# Reading swaps in a nanobody against a Candidatus Omnitrophota cytotoxin

The target is a cytotoxin from an unclassified member of Candidatus Omnitrophota.

Target sequence: MRVFYFNSFLRVFKKFSCQQQAQINSAVAGFISCLENKTPASSGIGLKKLTSQLWEIRIGIDLRVVFSIDQDALNLVFIGNHDEIRKYLKHNNR

Starting nanobody, numbered sequentially along the chain: DVQLQESGGGLVQAGGSLRLSCAASGSVSDLLMMGWWRQAPGKEREFVARILSNRYTRLADSVKGRFTISIDSAENTLALQMNRLKPEDTAVYYCFALGDGEYWGQGTQVTVSS

Structures and rankings alike are computed, and nothing here has been measured at the bench.

## 1. F96W

Problem: Phe96 sits in CDR3. The swap trades one aromatic side chain for a larger one. How does the design rank against the incumbent, here the starting nanobody?

Solution: F96W ranks about the same, so the incumbent keeps Phe96. In the model, Phe96 only grazes the target's Asn37, and Trp96 has no lasting contact at all. Elsewhere, the binder's Asp30 gains a salt bridge with Lys49, while Leu32 loses Phe31. With so little resting on residue 96 here, a small effect is unsurprising.

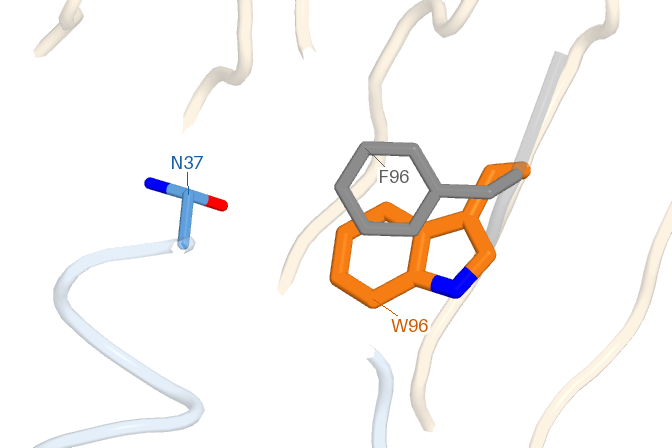
Close-up of F96W, with the old side chain gray, the new one orange and the target's Asn37 blue. Dashes in these pictures mark polar contacts in a single prediction; some don't hold up in repeat predictions, and the text doesn't count them.

## 2. M33Q, Y56E and R58K

Problem: Met33 is in CDR1; Tyr56 and Arg58 are in CDR2. Together the swaps bring in a polar side chain, an acid and a different base. What becomes of the ranking?

Solution: The trio ranks worse, and none of it is kept. Met33 rests against the target's Leu35, which Gln33 merely brushes. Tyr56 touches Gln71 and Asp72, but Glu56 keeps only Gln71, perhaps because two acids repel. Lys58 still hydrogen-bonds to the backbone of Glu36 but loses Arg58's broader contact with that residue. Which swap does the harm cannot be told.

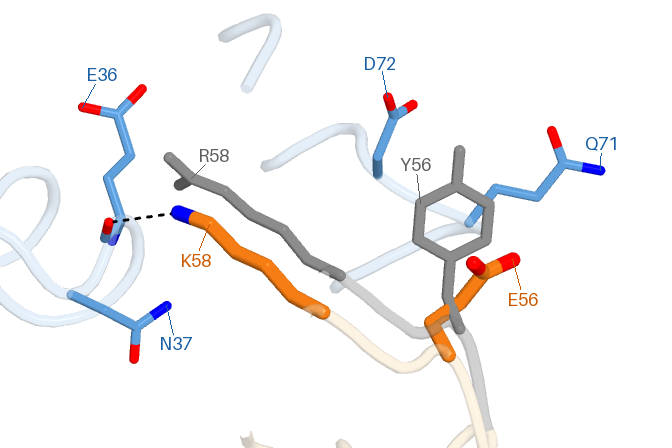
Close-up of R58K and Y56E, with the target's Glu36, Asn37, Gln71 and Asp72.

## 3. L98W

Problem: Leu98 is a mid-sized greasy side chain in CDR3. What does a large aromatic one do in its place?

Solution: L98W ranks better and becomes the incumbent. Leu98 reaches the target's Ile45 and Leu47; Trp98 keeps both and adds Phe31, Cys34 and Ala41. The likely reason is size, since a bigger hydrophobic surface covers more of a mostly greasy patch. Asp30 also gains a salt bridge with Lys49.

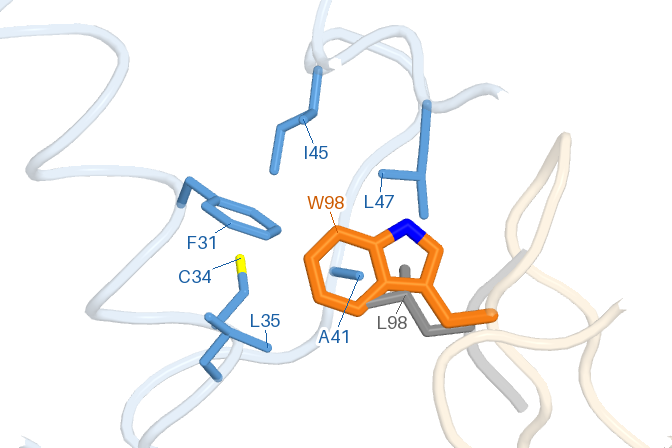
Close-up of L98W, with the target's Phe31, Cys34, Leu35, Ala41, Ile45 and Leu47.

## 4. Y56A

Problem: Tyr56, in CDR2, is cut back to a single methyl group. Does the ranking notice?

Solution: Hardly: Y56A ranks about the same, and the incumbent retains Tyr56. The tyrosine lies against the target's Gln71 and Asp72, whereas Ala56 just skims Gln71. Leu32 picks up Leu35 in the same model. The lost contacts apparently carry little predicted weight.

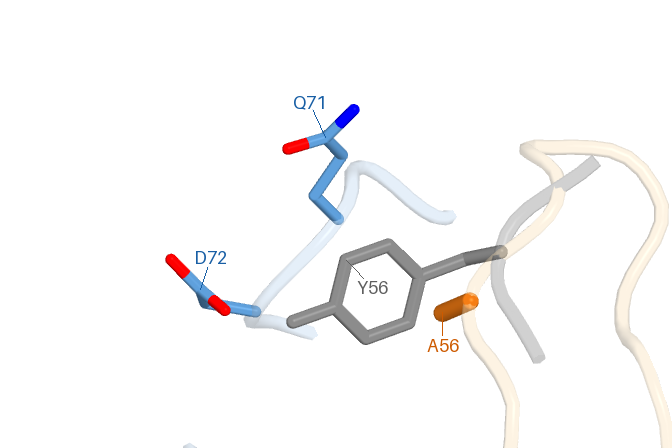
Close-up of Y56A, with the target's Gln71 and Asp72.

## 5. W98V

Problem: Trp98 in CDR3 gives way to valine, still hydrophobic but far smaller. Where does that leave the design?

Solution: It ranks worse, so Trp98 stays. The tryptophan covers Phe31, Cys34, Ala41, Ile45 and Leu47 on the target; Val98 has only light touches on the last three. Asp30 also loses its salt bridge with Lys49. The probable cause is lost hydrophobic coverage.

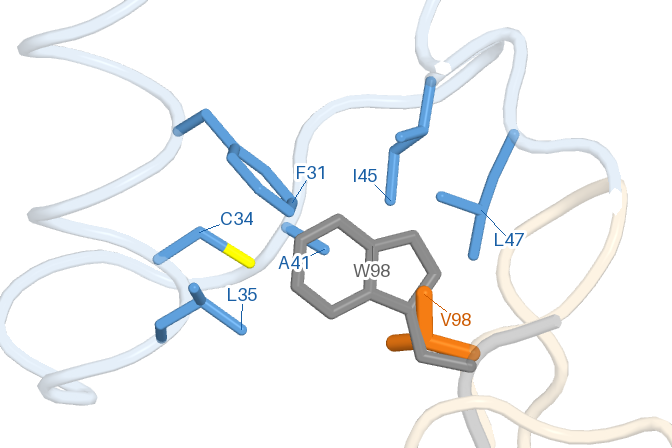
Close-up of W98V, with the target's Phe31, Cys34, Leu35, Ala41, Ile45 and Leu47.

## 6. R58E

Problem: At Arg58 in CDR2, the swap reverses the charge from positive to negative. Can the site take it?

Solution: R58E ranks about the same, and the incumbent keeps Arg58. The arginine hydrogen-bonds to the backbone of the target's Glu36 and forms a salt bridge with Asp72. Glu58 gives up both but pairs with Lys38 instead. One charge pair replacing another may be why the ranking holds, even though Asp30 loses its own salt bridge with Lys49.

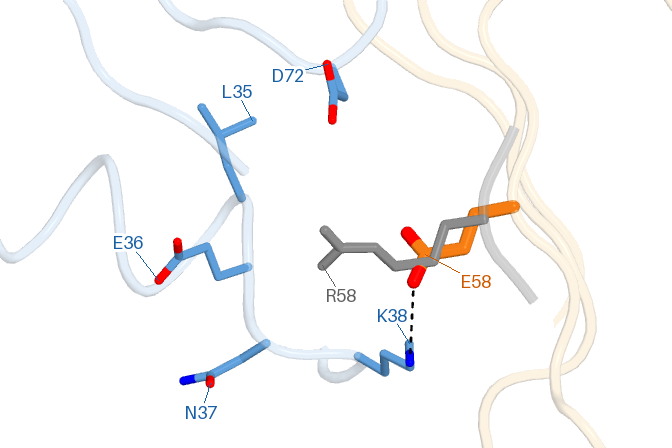
Close-up of R58E, with the target's Leu35, Glu36, Asn37, Lys38 and Asp72.

## 7. L52N, F96Y and G99T

Problem: Leu52 is in CDR2, Phe96 and Gly99 in CDR3. The swaps make the first polar, give the second a hydroxyl and add a side chain to the third. What is the combined result?

Solution: The design ranks far worse, and all three are dropped. In the incumbent, Leu52 skims Ile69, Gln71 and Asp72, Phe96 lies against Ala41, and Gly99 lightly meets Leu47 and Trp55. The new design has no trustworthy modelled placement on the target, so its contacts cannot explain the fall or say which swap causes it.

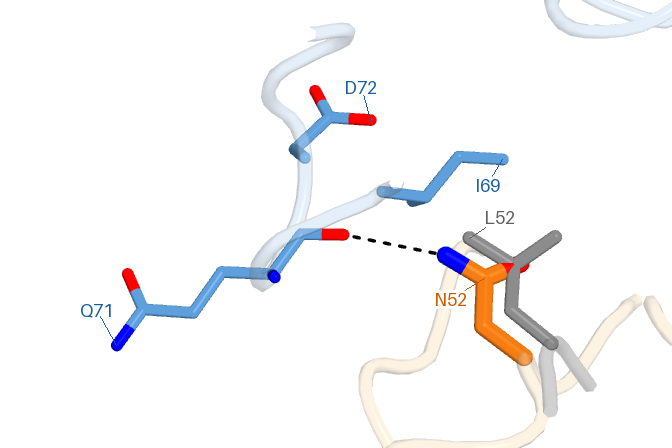
Close-up of L52N, with the target's Ile69, Gln71 and Asp72.

## 8. D100E

Problem: Asp100 in CDR3 becomes glutamate, with the same charge on a side chain one carbon longer. Does so small a change register?

Solution: Yes, D100E ranks better and is carried forward alongside Trp98. Asp100 does no more than brush the target's Leu47, while Glu100 rests against Lys48. The extra length probably helps by bringing a negative group to a positively charged residue.

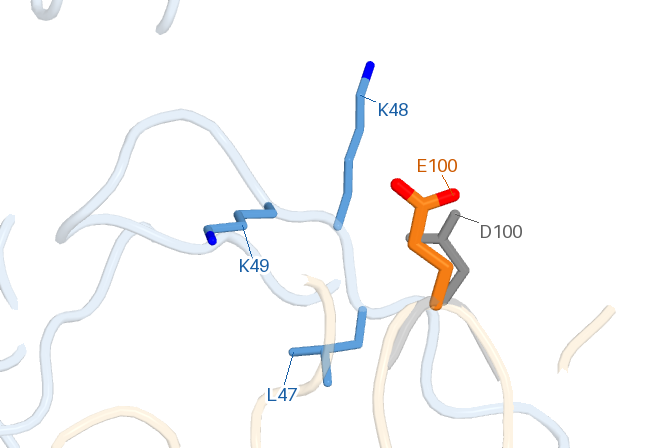
Close-up of D100E, with the target's Leu47, Lys48 and Lys49.

## 9. S29D

Problem: Ser29 in CDR1 is exchanged for an acid. What does the added negative charge do?

Solution: S29D ranks about the same, and Ser29 remains in the incumbent. Before and after, residue 29 uses its own backbone to hydrogen-bond with the target's Lys49. A side-chain swap can leave such a bond untouched, which fits the flat result.

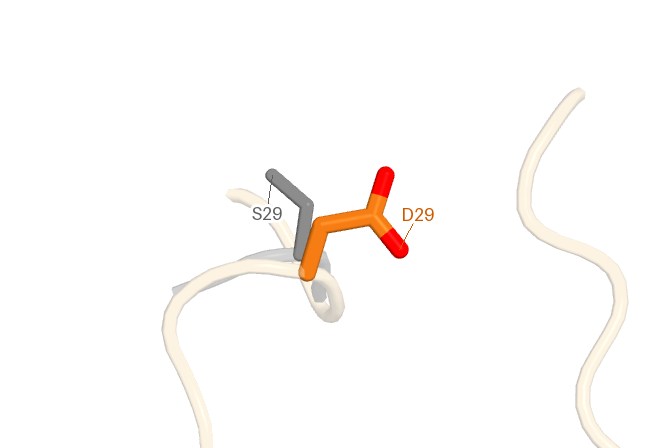
Close-up of S29D, where no target residue is close enough to be drawn.

## 10. S29D, S53K and N54S

Problem: S29D returns, now with two CDR2 swaps: S53K adds a positive charge, and N54S shortens a polar side chain. How does the set rank?

Solution: It ranks better, and all three swaps join the incumbent. Asp29 now only grazes Lys49, without the backbone hydrogen bond. Ser53 has no lasting contact, but Lys53 hydrogen-bonds to the backbone of the target's Ser52. Ser54 keeps Asn54's hydrogen bond to the backbone of Gln71 and also lies against that residue. Phe96 and Trp98 both gain Pro40. New polar contacts in CDR2 may contribute, but the credit cannot be divided.

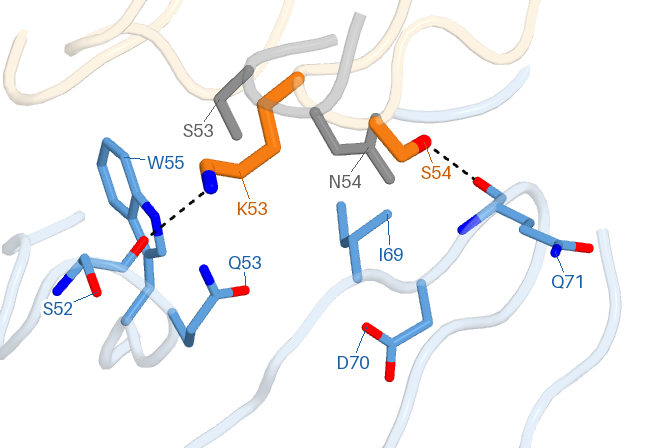
Close-up of N54S and S53K, with the target's Ser52, Gln53, Trp55, Ile69, Asp70 and Gln71.

## 11. Y56A and E102I

Problem: Y56A comes back, paired with E102I in CDR3, which replaces a charged side chain with a greasy one. What does the pair do?

Solution: The pair ranks better, and both swaps are carried forward. Ala56 still meets Gln71 and Asp72, as Tyr56 does. Glu102 rests against the target's Pro40; Ile102 keeps that and adds Ser42. A hydrophobic side chain plausibly suits the proline better than an acid does. Y56A alone was neutral in an earlier incumbent, which points towards E102I without proving it. One blemish is that Lys53 now sits close to the like-charged Lys49.

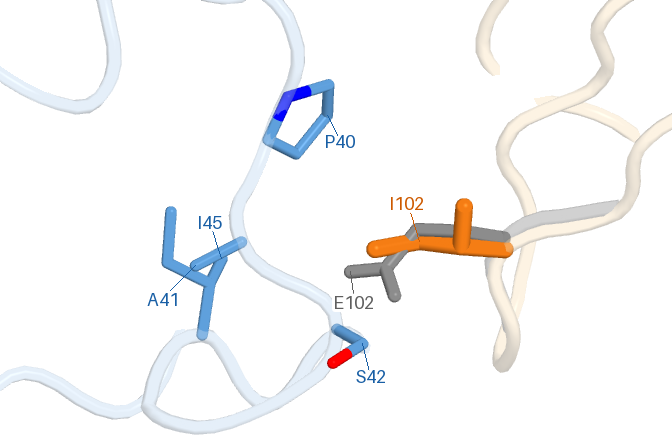
Close-up of E102I, with the target's Pro40, Ala41, Ser42 and Ile45.

## 12. S54T

Problem: Ser54 in CDR2 gains a methyl group and keeps its hydroxyl. Is there a difference?

Solution: None to speak of: S54T ranks about the same, and Ser54 stays. Thr54 preserves the hydrogen bond to the backbone of the target's Gln71 and spreads onto Ile69 and Asp70, while Ala56 loses Gln71. The shared small, polar character probably explains the tie.

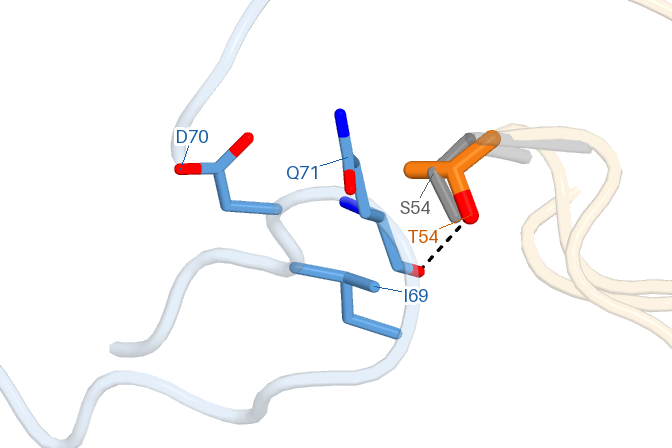
Close-up of S54T, with the target's Ile69, Asp70 and Gln71.

## 13. M33I

Problem: Met33 in CDR1 becomes isoleucine, swapping a flexible hydrophobic side chain for a branched one. How well is that tolerated?

Solution: Poorly: M33I ranks far worse, and Met33 is kept. Yet both residues rest against the target's Leu35. The recorded losses are in CDR3, where Phe96 leaves Pro40 and Trp98 leaves Leu35. These contacts do not fully explain so large a drop.

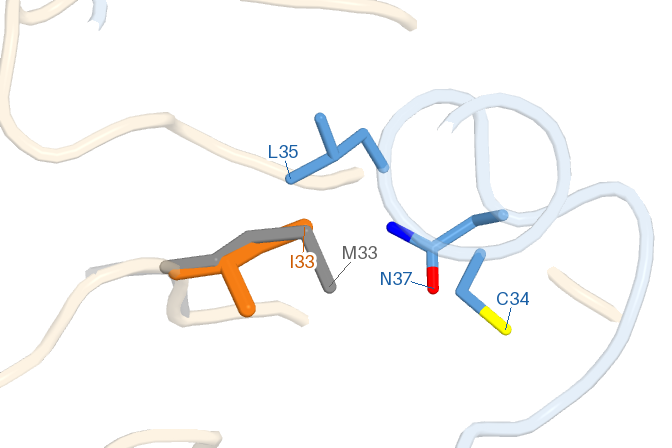
Close-up of M33I, with the target's Cys34, Leu35 and Asn37.

## 14. R58N

Problem: Arg58 in CDR2 is replaced by asparagine, which is shorter and uncharged. What happens to the ranking?

Solution: R58N ranks far worse, so the incumbent holds on to Arg58. The arginine lies against the target's Glu36, while Asn58 just skims Glu36 and Asn37. Loss of length and positive charge beside an acid is a likely factor. Trp98 and Ile102 gain Ala41, but Phe96 loses Pro40, and both Leu32 and Trp98 lose Leu35.

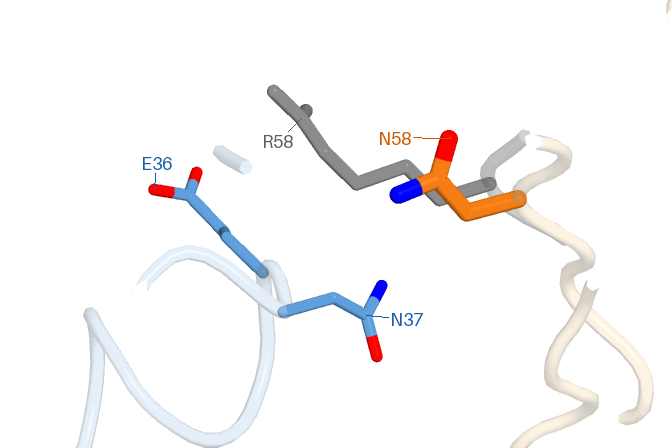
Close-up of R58N, with the target's Glu36 and Asn37.

## 15. W98L

Problem: The starting residue, leucine, goes back in at position 98, now amid the other accepted swaps. Does the tryptophan still matter?

Solution: It does, as W98L ranks worse and Trp98 remains. The tryptophan touches Phe31, Cys34, Leu35, Pro40, Ile45 and Leu47 on the target; Leu98 keeps only Leu47. Phe96 and Ile102 also lose Pro40. Reduced hydrophobic coverage is again the natural inference.

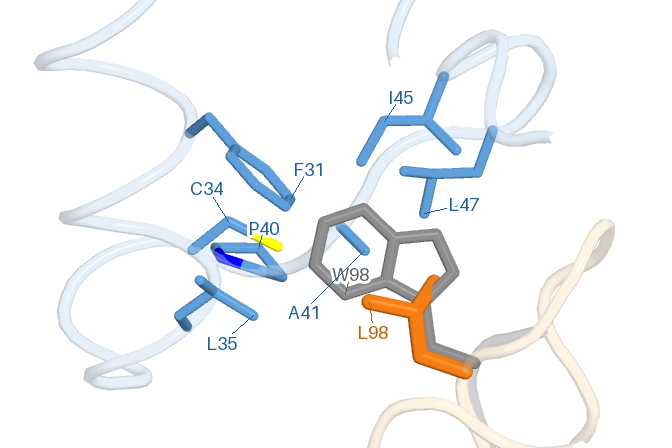
Close-up of W98L, with the target's Phe31, Cys34, Leu35, Pro40, Ala41, Ile45 and Leu47.

## 16. S54N and G99T

Problem: S54N restores the starting residue in CDR2, while G99T adds a side chain in CDR3. How do they fare together?

Solution: They rank far worse, and neither is kept. Ser54's hydrogen bond and contact with Gln71 disappear, and Asn54 lies against the target's Ile69 and Asp70 instead. Position 99 merely brushes Leu47 and Trp55 either way. The lost polar contact may matter, but the two effects cannot be separated.

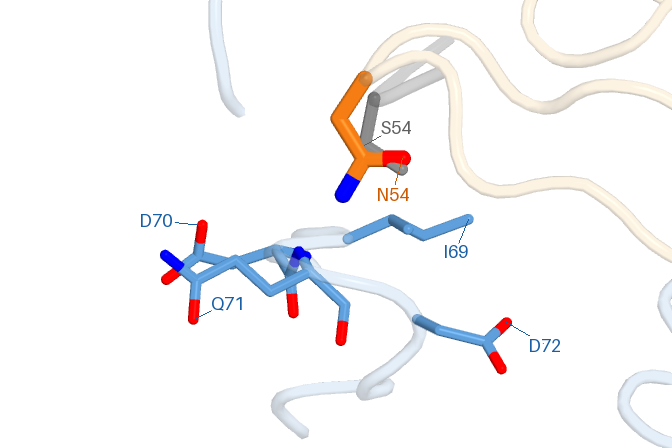
Close-up of S54N, with the target's Ile69, Asp70, Gln71 and Asp72.

## 17. F96G

Problem: Phe96 in CDR3 loses its whole side chain. Can the design do without it?

Solution: Not in the predictions: F96G ranks far worse, and Phe96 stays. The phenylalanine rests against the target's Pro40; Gly96 has no lasting contact. Leu52 also loses Ile69, and Trp98 loses Leu35. The missing aromatic surface is the simplest explanation.

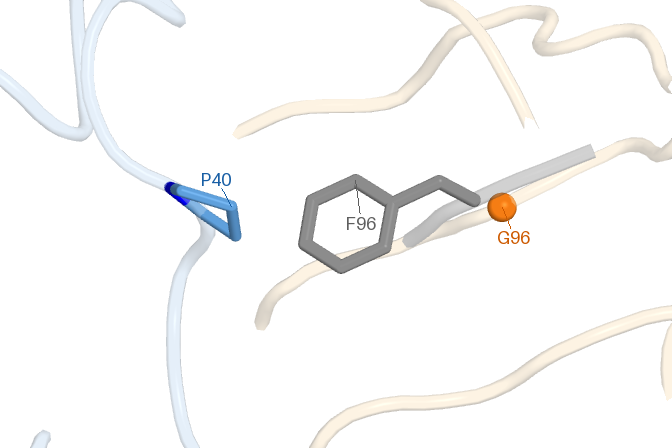
Close-up of F96G, with the target's Pro40.

## 18. R55G, W98L and I102Q

Problem: R55G removes a charged side chain from CDR2, while W98L and I102Q alter CDR3. Where does this combination land?

Solution: It ranks worse, and the incumbent is unchanged. Position 55 has no lasting contact before or after. Leu98 again keeps only Leu47 from tryptophan's broad set. Ile102 rests against Pro40 and Ser42, whereas Gln102 lies against Ala41 and hydrogen-bonds to its backbone. W98L alone also ranks worse, so it probably contributes; the other two swaps remain unresolved.

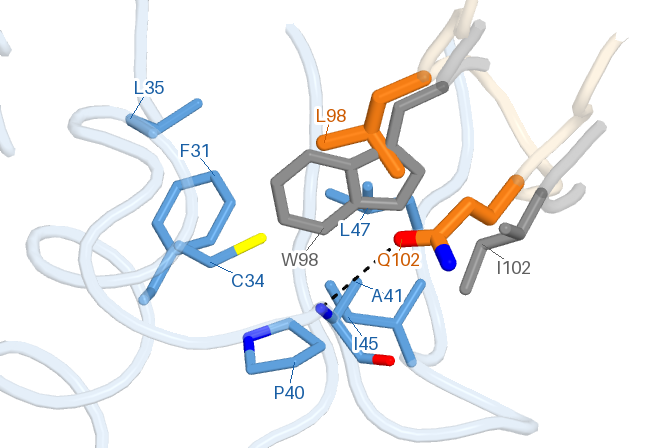
Close-up of W98L and I102Q, with the target's Phe31, Cys34, Leu35, Pro40, Ala41, Ile45 and Leu47.

## The final design

The last incumbent is the overall best and ranks far better than the start. It carries S29D, S53K, N54S, Y56A, L98W, D100E and E102I.

Final nanobody: DVQLQESGGGLVQAGGSLRLSCAASGSVDDLLMMGWWRQAPGKEREFVARILKSRATRLADSVKGRFTISIDSAENTLALQMNRLKPEDTAVYYCFAWGEGIYWGQGTQVTVSS

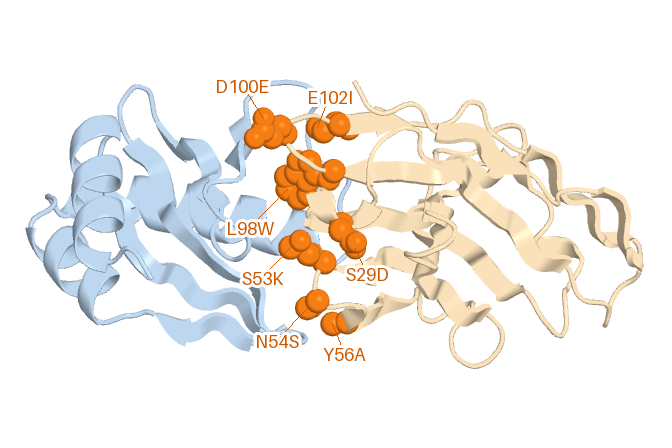
The whole final complex, target pale blue and binder pale orange, with side chains that differ from the start as orange spheres.

## What this target wants from a binder

The predictions favor a broad hydrophobic side chain at position 98, facing the target's Phe31, Cys34, Leu35, Pro40, Ile45 and Leu47. Tryptophan beats leucine in two backgrounds, and valine also ranks worse. Nearby, position 96 favors an aromatic: tryptophan is neutral in the starting design, but glycine is costly later.

Met33 is best left alone, though the contacts do not fully say why. Leu32 and Leu52 supply further greasy contact, but Leu32 is never tested and Leu52 only within a failed trio.

Among polar positions, 58 favors a long side chain. Arginine is the safe choice and glutamate is neutral in one background, while asparagine is poor; lysine is tested only in company. Position 54 favors a small hydroxyl side chain that can bond to the backbone of Gln71. Glutamate at 100 suits the lysine-bearing strand, and Arg50, untested, pairs with Asp72.

Isoleucine at 102 and lysine at 53 look favorable, but each arrives with other swaps. Position 56 tolerates alanine. The predictions advise against shrinking 98 or 96 and against shortening 58. Threonine at 99 deserves caution, since it appears only in combinations that rank far worse.